# Reading mutations at a minibinder interface

The target was a sensory transduction regulator from Streptomyces.

Target sequence: MFDATGEALCRAAAIRLGGALRVLAARAGLSERYETVAAGVGHLAACLDGGELDVEVLGSAFAANWNLSEMYPAELPGREFFRVGLKIVFVVLVLTRPDQQVAPAQGLEFALNAADAWPSEVRIDSFTRLADFELACQVEAEDRLITAGLSALRELAEAQADQYRRAAASLVG

Starting minibinder sequence: MDRERLIRELIRERKREYREFLRELAESEGKSEDEIEEILDRQDDEIDEYMKEALEHYTDEELEEELRRYR

Computed backbone of the complex, before any changes:
Amino acid sequence: MFDATGEALCRAAAIRLGGALRVLAARAGLSERYETVAAGVGHLAACLDGGELDVEVLGSAFAANWNLSEMYPAELPGREFFRVGLKIVFVVLVLTRPDQQVAPAQGLEFALNAADAWPSEVRIDSFTRLADFELACQVEAEDRLITAGLSALRELAEAQADQYRRAAASLVG
Amino acid sequence: MDRERLIRELIRERKREYREFLRELAESEGKSEDEIEEILDRQDDEIDEYMKEALEHYTDEELEEELRRYR
């Protein structure tokens, strides 16, 4: 049985954490490789409600994602968020396979674990911990999907990604 | 254990895993065997480059640990 709701929520998580991952990748000198990964996630987001998957875009993203987490310099802030956050990307790419070797719940748990590893306090609305913000994002995403559908979920994820982007920009200065 | 051998074996295992992923995805999208072979061929050099780049800074201990995940 295919879990379309769970897969959509994992793709949304990849989109929102991507807001921070892109900033961190840029500060680490990894933008070119990360953008190959991000293109795969963006393609999956565009195909949320169906459509033909671009095998080569996803293949390149899968290849570029391999051990990208280990290329992030140990001395830069946000390393654990980067390492754990890229596991969500792995999950959403693997979920495109027919055998589905991972579960969507694992991707959502990785998102919480990545946010929990954020090295400083944040200032997002009333939230001071990124993990609390991520949990709220997951609750809001599920509700938005149920009440307003996939297009609304995508729009929400992109807005949440902007919050992640700003948190990462503040972290790296 | 020889670092070059560790790197070669790890790349072989990961490349096999990657090619299986790509084949399965292409099959699910209805690609023919000829189309799949062309896709794998086009991606082959890119895969090698990514894998070598990622392993450049690994210690021998890290390479051995990573390889154990496949064996």
């Amino acid at each position: 049985m295919f879990d379309a709701t769970g897969e959509a929520l994992c793709r949304a998580a990849a989109i929102r954490l991507g807001g921070a991952l892109r900033v961190l990748a840029a500060r680490a000198g990894l933008s070119e490789r990360y953008e190959t990964v991000a293109a795969g996630v963006g393609h999956l987001a565009a195909c949320l409600d169906g459509g033909e998957l671009d095998v080569e875009v996803l293949g390149s993203a899968f290849a570029a994602n391999w051990n990208l987490s280990e290329m992030y310099p140990a001395e830069l802030p946000g390393r654990e968020f980067f390492r754990v956050g890229l596991k969500i990307v792995f999950v959403v790419l693997v979920l495109t396979r027919p055998d589905q070797q991972v579960a969507p719940a694992q991707g959502l748990e990785f998102a919480l674990n990545a946010a929990d590893a954020w090295p400083s306090e944040v200032r997002i609305d009333s939230f001071t911990r990124l993990a609390d913000f991520e949990l709220a994002c997951q609750v809001e995403a599920e509700d938005r999907l149920i009440t307003a559908g996939l297009s609304a979920l995508r729009e929400l994820a992109e807005a949440q990604a902007d919050q992640y982007r700003r948190a990462a920009a503040s972290l790296v200065g | 254990m020889d670092r070059e051998r560790l790197i070669r074996e790890l790349i072989r295992e990961r490349k096999r895993e990657y090619r299986e992923f790509l084949r399965e995805l292409a099959e699910s999208e209805g690609k023919s065997e000829d189309e799949i072979e062309e896709i794998l061929d086009r991606q082959d050099d890119e895969i090698d480059e990514y894998m070598k780049e990622a392993l450049e800074h690994y210690t021998d201990e890290e390479l051995e640990e990573e390889l154990r995940r496949y064996r």

All structures and binding outcomes described here were predicted by computation, not measured.

## 1. Mutant H57Y

Predicted affinity increased with H57Y. The binder's loop residue His57 had no steady partner, whereas tyrosine lay against target Met71. The larger ring probably reached a nonpolar surface that histidine had left uncovered. This mutant became the best design so far.

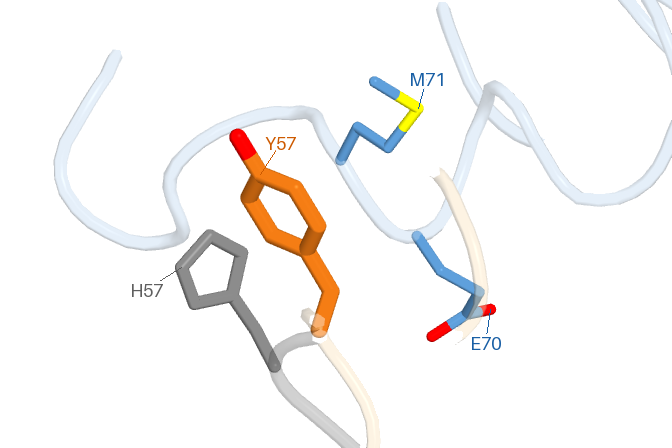
H57Y near target Glu70 and Met71, with the old side chain gray, the new one orange and target residues blue. Dashes in these pictures mark polar contacts in a single prediction; only those that persist from model to model count as bonds in the text.

## 2. Mutant Q43F

The modelled interface deteriorated sharply with Q43F, which was discarded. In binder helix 2, Gln43 had touched target Glu56 and hydrogen-bonded to target Ser60. Phenylalanine kept only the Glu56 contact, which binder Ile39 lost. A rigid, bulky ring seemed ill suited to this polar patch.

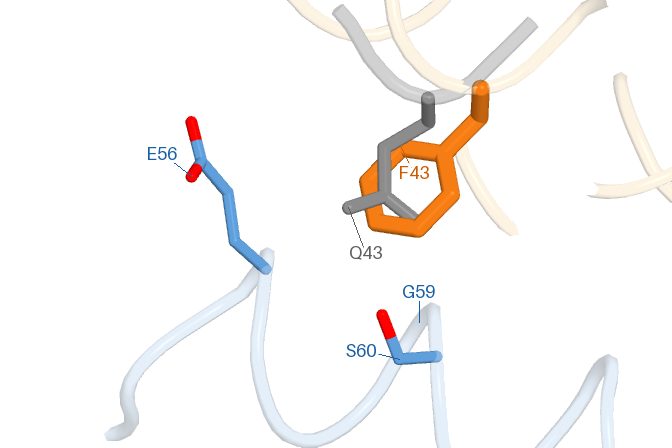
Q43F beside target Glu56, Gly59 and Ser60.

## 3. Mutant A26F

A26F was expected to reduce affinity greatly and was dropped. Ala26, in binder helix 1, had nestled against target Val55. The mutant could not be placed reliably on the target, so crowding by the large ring was only a plausible explanation.

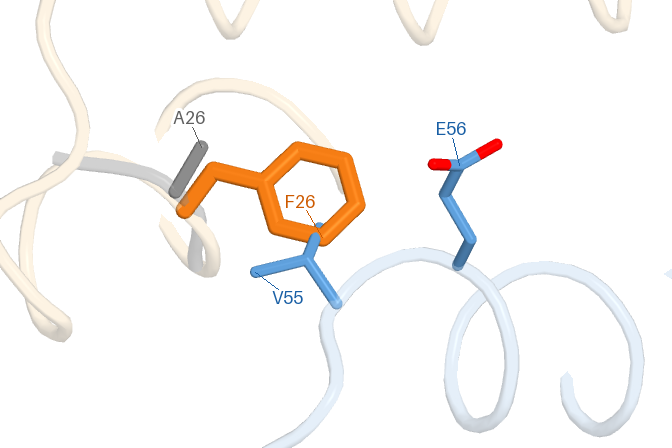
A26F laid onto the earlier design's pose, near target Val55 and Glu56.

## 4. Mutant A54G

With A54G, the modelled interface improved, and the mutation was kept. Alanine in this binder loop had rested on target Asn67, while glycine only grazed Asn67 and Met71.

Elsewhere, binder Arg14 gained a hydrogen bond to target Asn67, and binder Glu17 met target Phe62. Binder Tyr18 traded its Phe62 contact and its bond to the target's Gly59 backbone for packing against target Trp66, which binder Leu55 left. Small, flexible glycine may have let the binder settle differently.

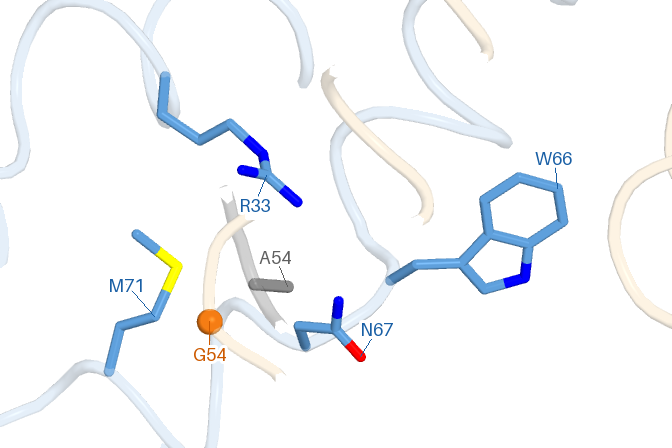
A54G among target Arg33, Trp66, Asn67 and Met71.

## 5. Mutant E24D, L25I

Together, E24D and L25I were expected to enhance affinity, and both entered the best design so far. In binder helix 1, the shorter Asp24 preserved the salt bridge to target Arg97 and added packing against it. Ile25 kept leucine's contact with target Leu58 but exchanged Val55 for Leu53 and Thr96. Binder Phe21 also reached Leu58. The fit appeared snugger, though neither mutation could be credited alone.

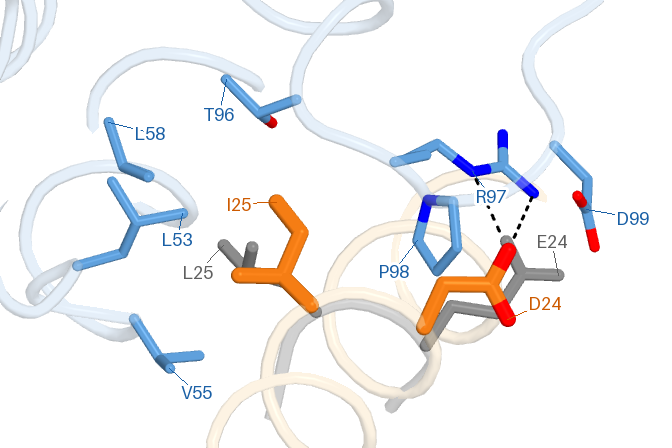
E24D and L25I near target Leu53, Val55, Leu58, Thr96 and Arg97.

## 6. Mutant E29Q

Predicted affinity was essentially unchanged by E29Q, so it was not kept. Glu29, in binder helix 1, had hydrogen-bonded to the backbone of target Leu53 while sitting near the like-charged target Glu52. Glutamine removed the charge and kept the bond. Any relief may have been offset by shifts in nearby packing, including binder Ile25 leaving target Leu53 and Leu58 for Val55.

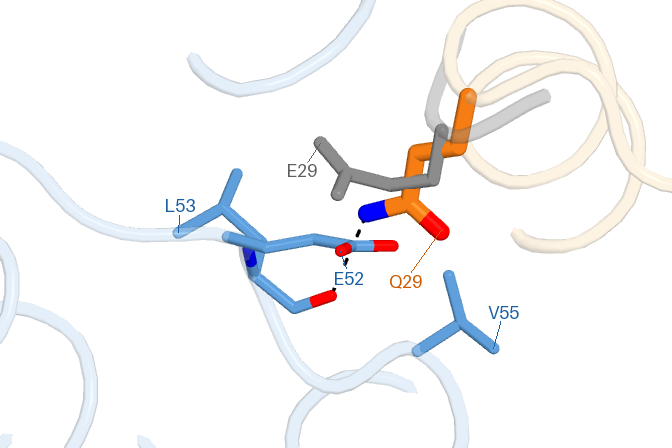
E29Q beside target Glu52, Leu53 and Val55.

## 7. Mutant E46I

E46I left the modelled interface about as good as before and was set aside. Glu46, in binder helix 2, had hydrogen-bonded to target Ser60, whereas isoleucine found no lasting contact. That bond apparently contributed little, as is common where water competes for polar groups.

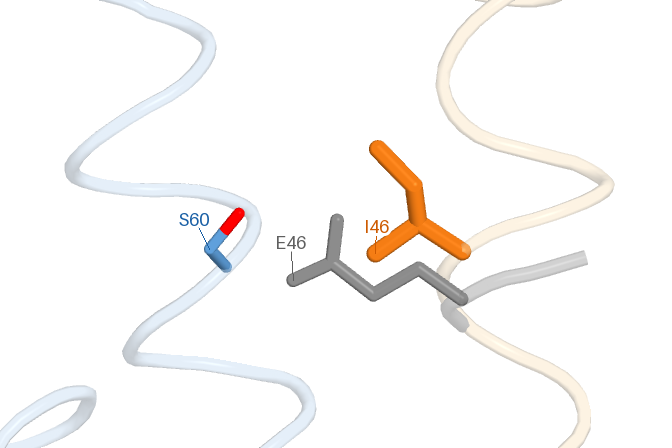
E46I near target Ser60.

## 8. Mutant Y18T, E29Q

Pairing Y18T with E29Q made little difference to predicted affinity, and neither was retained. In binder helix 1, Tyr18 had covered target Gly59 and Phe62. Threonine touched Phe62 and Ala63 and hydrogen-bonded to Trp66, while binder Leu22 took over Gly59. Gln29 again held the target's Leu53 backbone. The new contacts perhaps compensated for the missing ring.

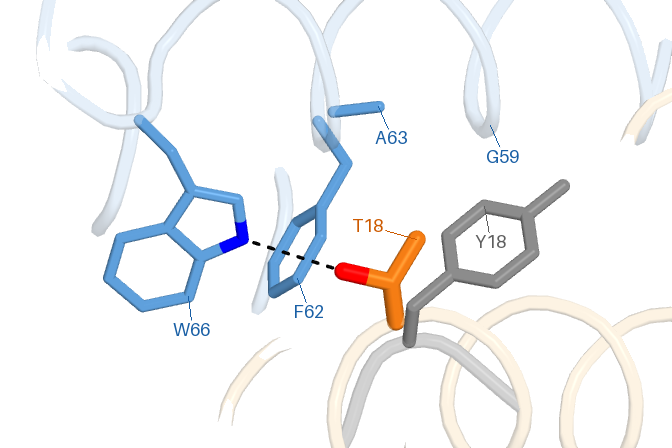
Y18T among target Gly59, Phe62, Ala63 and Trp66.

## 9. Mutant E29Y

Predicted affinity decreased steeply with E29Y, so the binder kept Glu29. Tyrosine still touched target Leu53 but no longer bonded to its backbone, and binder Ile25 lost target Leu58. The tolerated glutamine had also cost that Leu58 contact, which pointed to the missing hydrogen bond, or the ring's bulk, as the likelier cause.

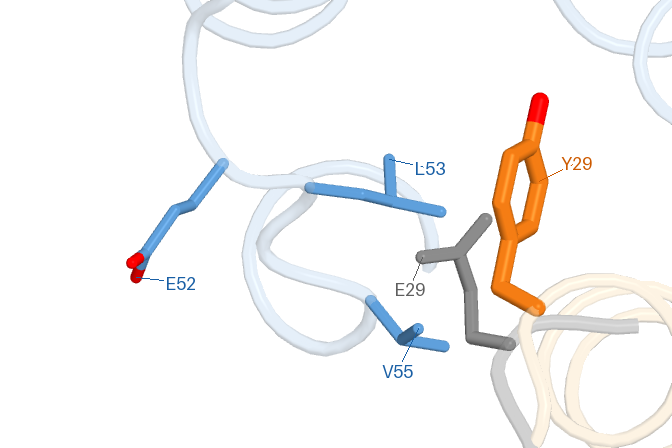
E29Y beside target Glu52, Leu53 and Val55.

## 10. Mutant R14W, D24W, Y58A

Under R14W, D24W and Y58A, the modelled interface deteriorated severely, and all were rejected. In binder helix 1, Trp14 stayed against target Trp66 but lacked arginine's bond to Asn67. Trp24 spread over target Thr96, Arg97 and Pro98 at the expense of the salt bridge. In the binder loop, Ala58 gave up tyrosine's hydrogen bond to target Asn67 and its packing against Asn67 and Glu70. The added bulk apparently did not replace these interactions, but the blame could not be divided.

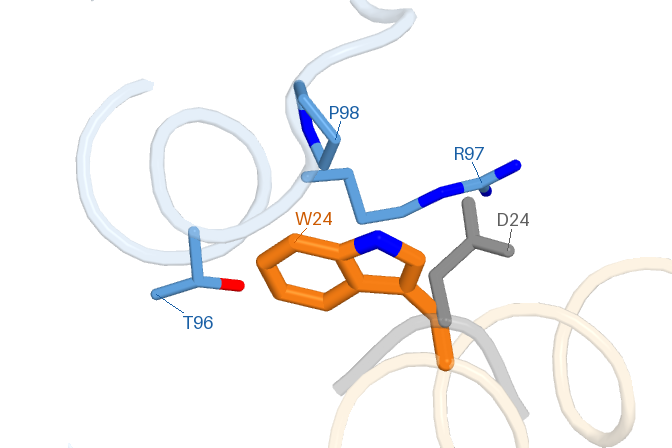
D24W near target Thr96, Arg97 and Pro98.

## 11. Mutant R14L

On its own, R14L was expected to reduce affinity markedly, and it was not adopted. Leucine maintained contact with target Trp66 but could not hydrogen-bond to Asn67. Binder Met51 and Glu53 lost their backbone bonds to Asn67, although Gly54 gained one, and binder Glu17 left target Phe62. Nonpolar packing alone seemed insufficient at position 14.

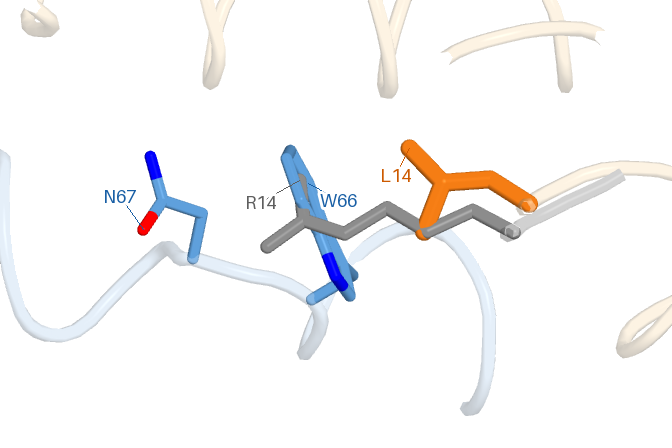
R14L beside target Trp66 and Asn67.

## 12. Mutant E17M, Y58N

E17M with Y58N decreased predicted affinity, leaving the best design so far in place. In binder helix 1, residue 17 moved from target Phe62 to Trp66. Binder Asn58 hydrogen-bonded to target Glu70 but lacked tyrosine's packing and its bond to Asn67. Losing the ring may have mattered, though its effect was not isolated.

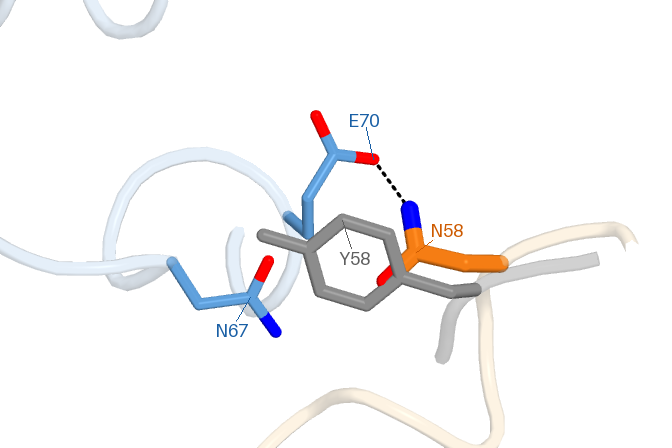
Y58N near target Asn67 and Glu70.

## 13. Mutant R14K, I47V

Predicted affinity held roughly steady with R14K and I47V, which were not carried forward. In binder helix 2, Val47 touched target Ala63 as isoleucine had. Binder Lys14 stayed on target Trp66, yet the same Asn67 bonds and Phe62 contact vanished as with R14L. Those losses therefore did not explain leucine's result by themselves. A long, positively charged side chain may have been what counted, unless I47V compensated.

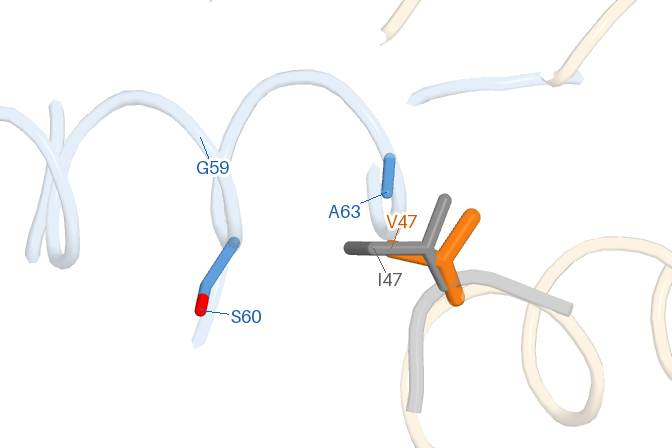
I47V near target Gly59, Ser60 and Ala63.

## 14. Mutant G54A

The modelled interface deteriorated with the reversion G54A, so glycine stayed. Alanine pressed against target Asn67 and Met71, which glycine had only brushed. Meanwhile, Asn67 lost its backbone hydrogen bonds with binder Met51 and Glu53 and its contact with binder Leu55. The methyl group probably hindered the seating of the surrounding backbone.

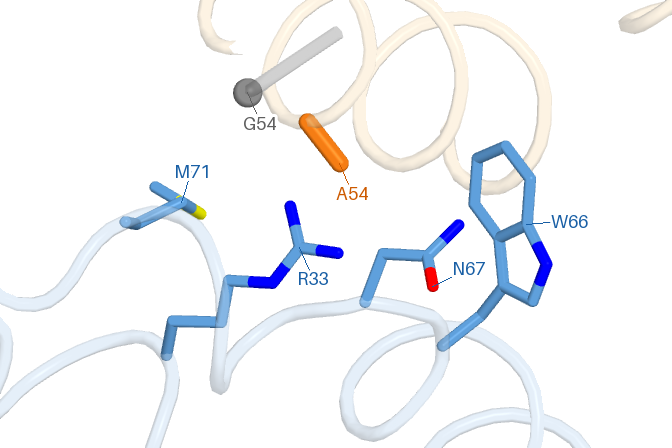
G54A among target Arg33, Trp66, Asn67 and Met71.

## 15. Mutant L22M, Q43M, M51N

Combining L22M, Q43M and M51N increased predicted affinity, and all were kept. In binder helix 1, Met22 added target Gly59 to leucine's contact with Val55. In helix 2, Met43 replaced glutamine's hydrogen bonds with packing along target Glu56, Gly59 and Ser60. Binder Asn51 retained the backbone bond to target Asn67 and gained Trp66.

Unlike phenylalanine at position 43, flexible methionine still reached Ser60, suggesting that fit mattered more there than hydrogen bonding. The gain belonged to the combination, however, and came despite binder Ile25 losing target Leu58 and binder Tyr50 losing its bond to target Thr36.

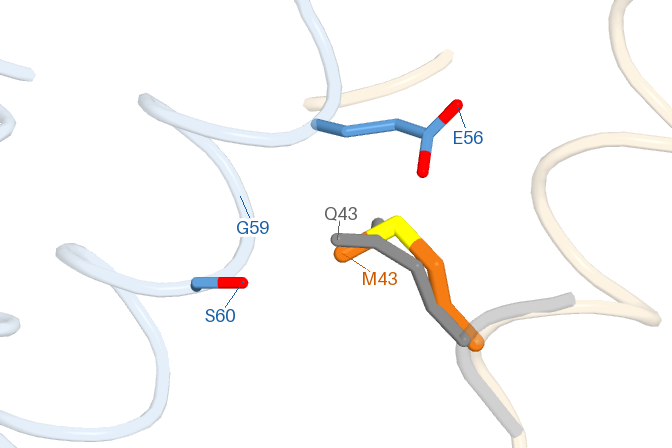
Q43M beside target Glu56, Gly59 and Ser60.

## The resulting design

The best design overall carried L22M, E24D, L25I, Q43M, M51N, A54G and H57Y. Its modelled interface was greatly improved over the start and was predicted with confidence.

Final sequence: MDRERLIRELIRERKREYREFMRDIAESEGKSEDEIEEILDRMDDEIDEYNKEGLEYYTDEELEEELRRYR

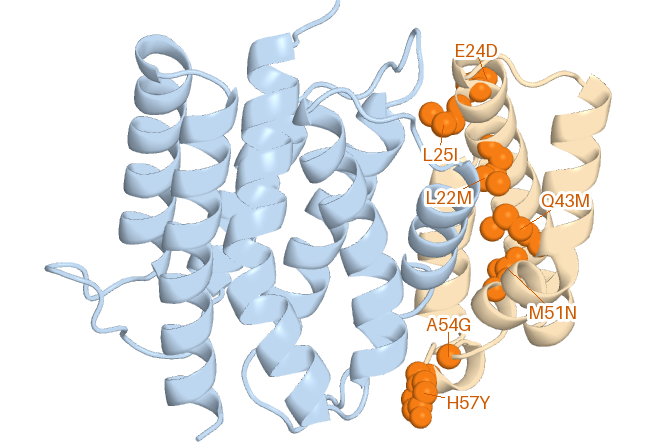
The final complex, with the target pale blue, the binder pale orange and side chains that differ from the start as orange spheres.

## What this target wanted from a binder

Along binder helix 1, the predictions favored nonpolar packing from Phe21, Met22 and Ile25 against the target surface around Leu53, Val55, Phe62 and Leu93, with a small residue at 26. Around this patch, they favored arginine or possibly lysine at 14, an acid at 24 facing target Arg97, and glutamate or glutamine at 29 to bond with the target's Leu53 backbone.

In helix 2 and the following loop, they favored a flexible chain at 43, glycine at 54 beside target Asn67, and tyrosines at 57 and 58 against target Glu70 and Met71. Binder Tyr50 and Glu53 engaged target Arg33 but, like Phe21, were never varied. Positions 22, 24, 25, 51 and 58 changed only in combinations, so their preferences were less certain, while 18, 46 and 47 appeared tolerant.

The predictions argued against aromatic rings at 26, 29 and 43, a hydrophobic replacement at 14, alanine at 54 and, more tentatively, a smaller residue at 58.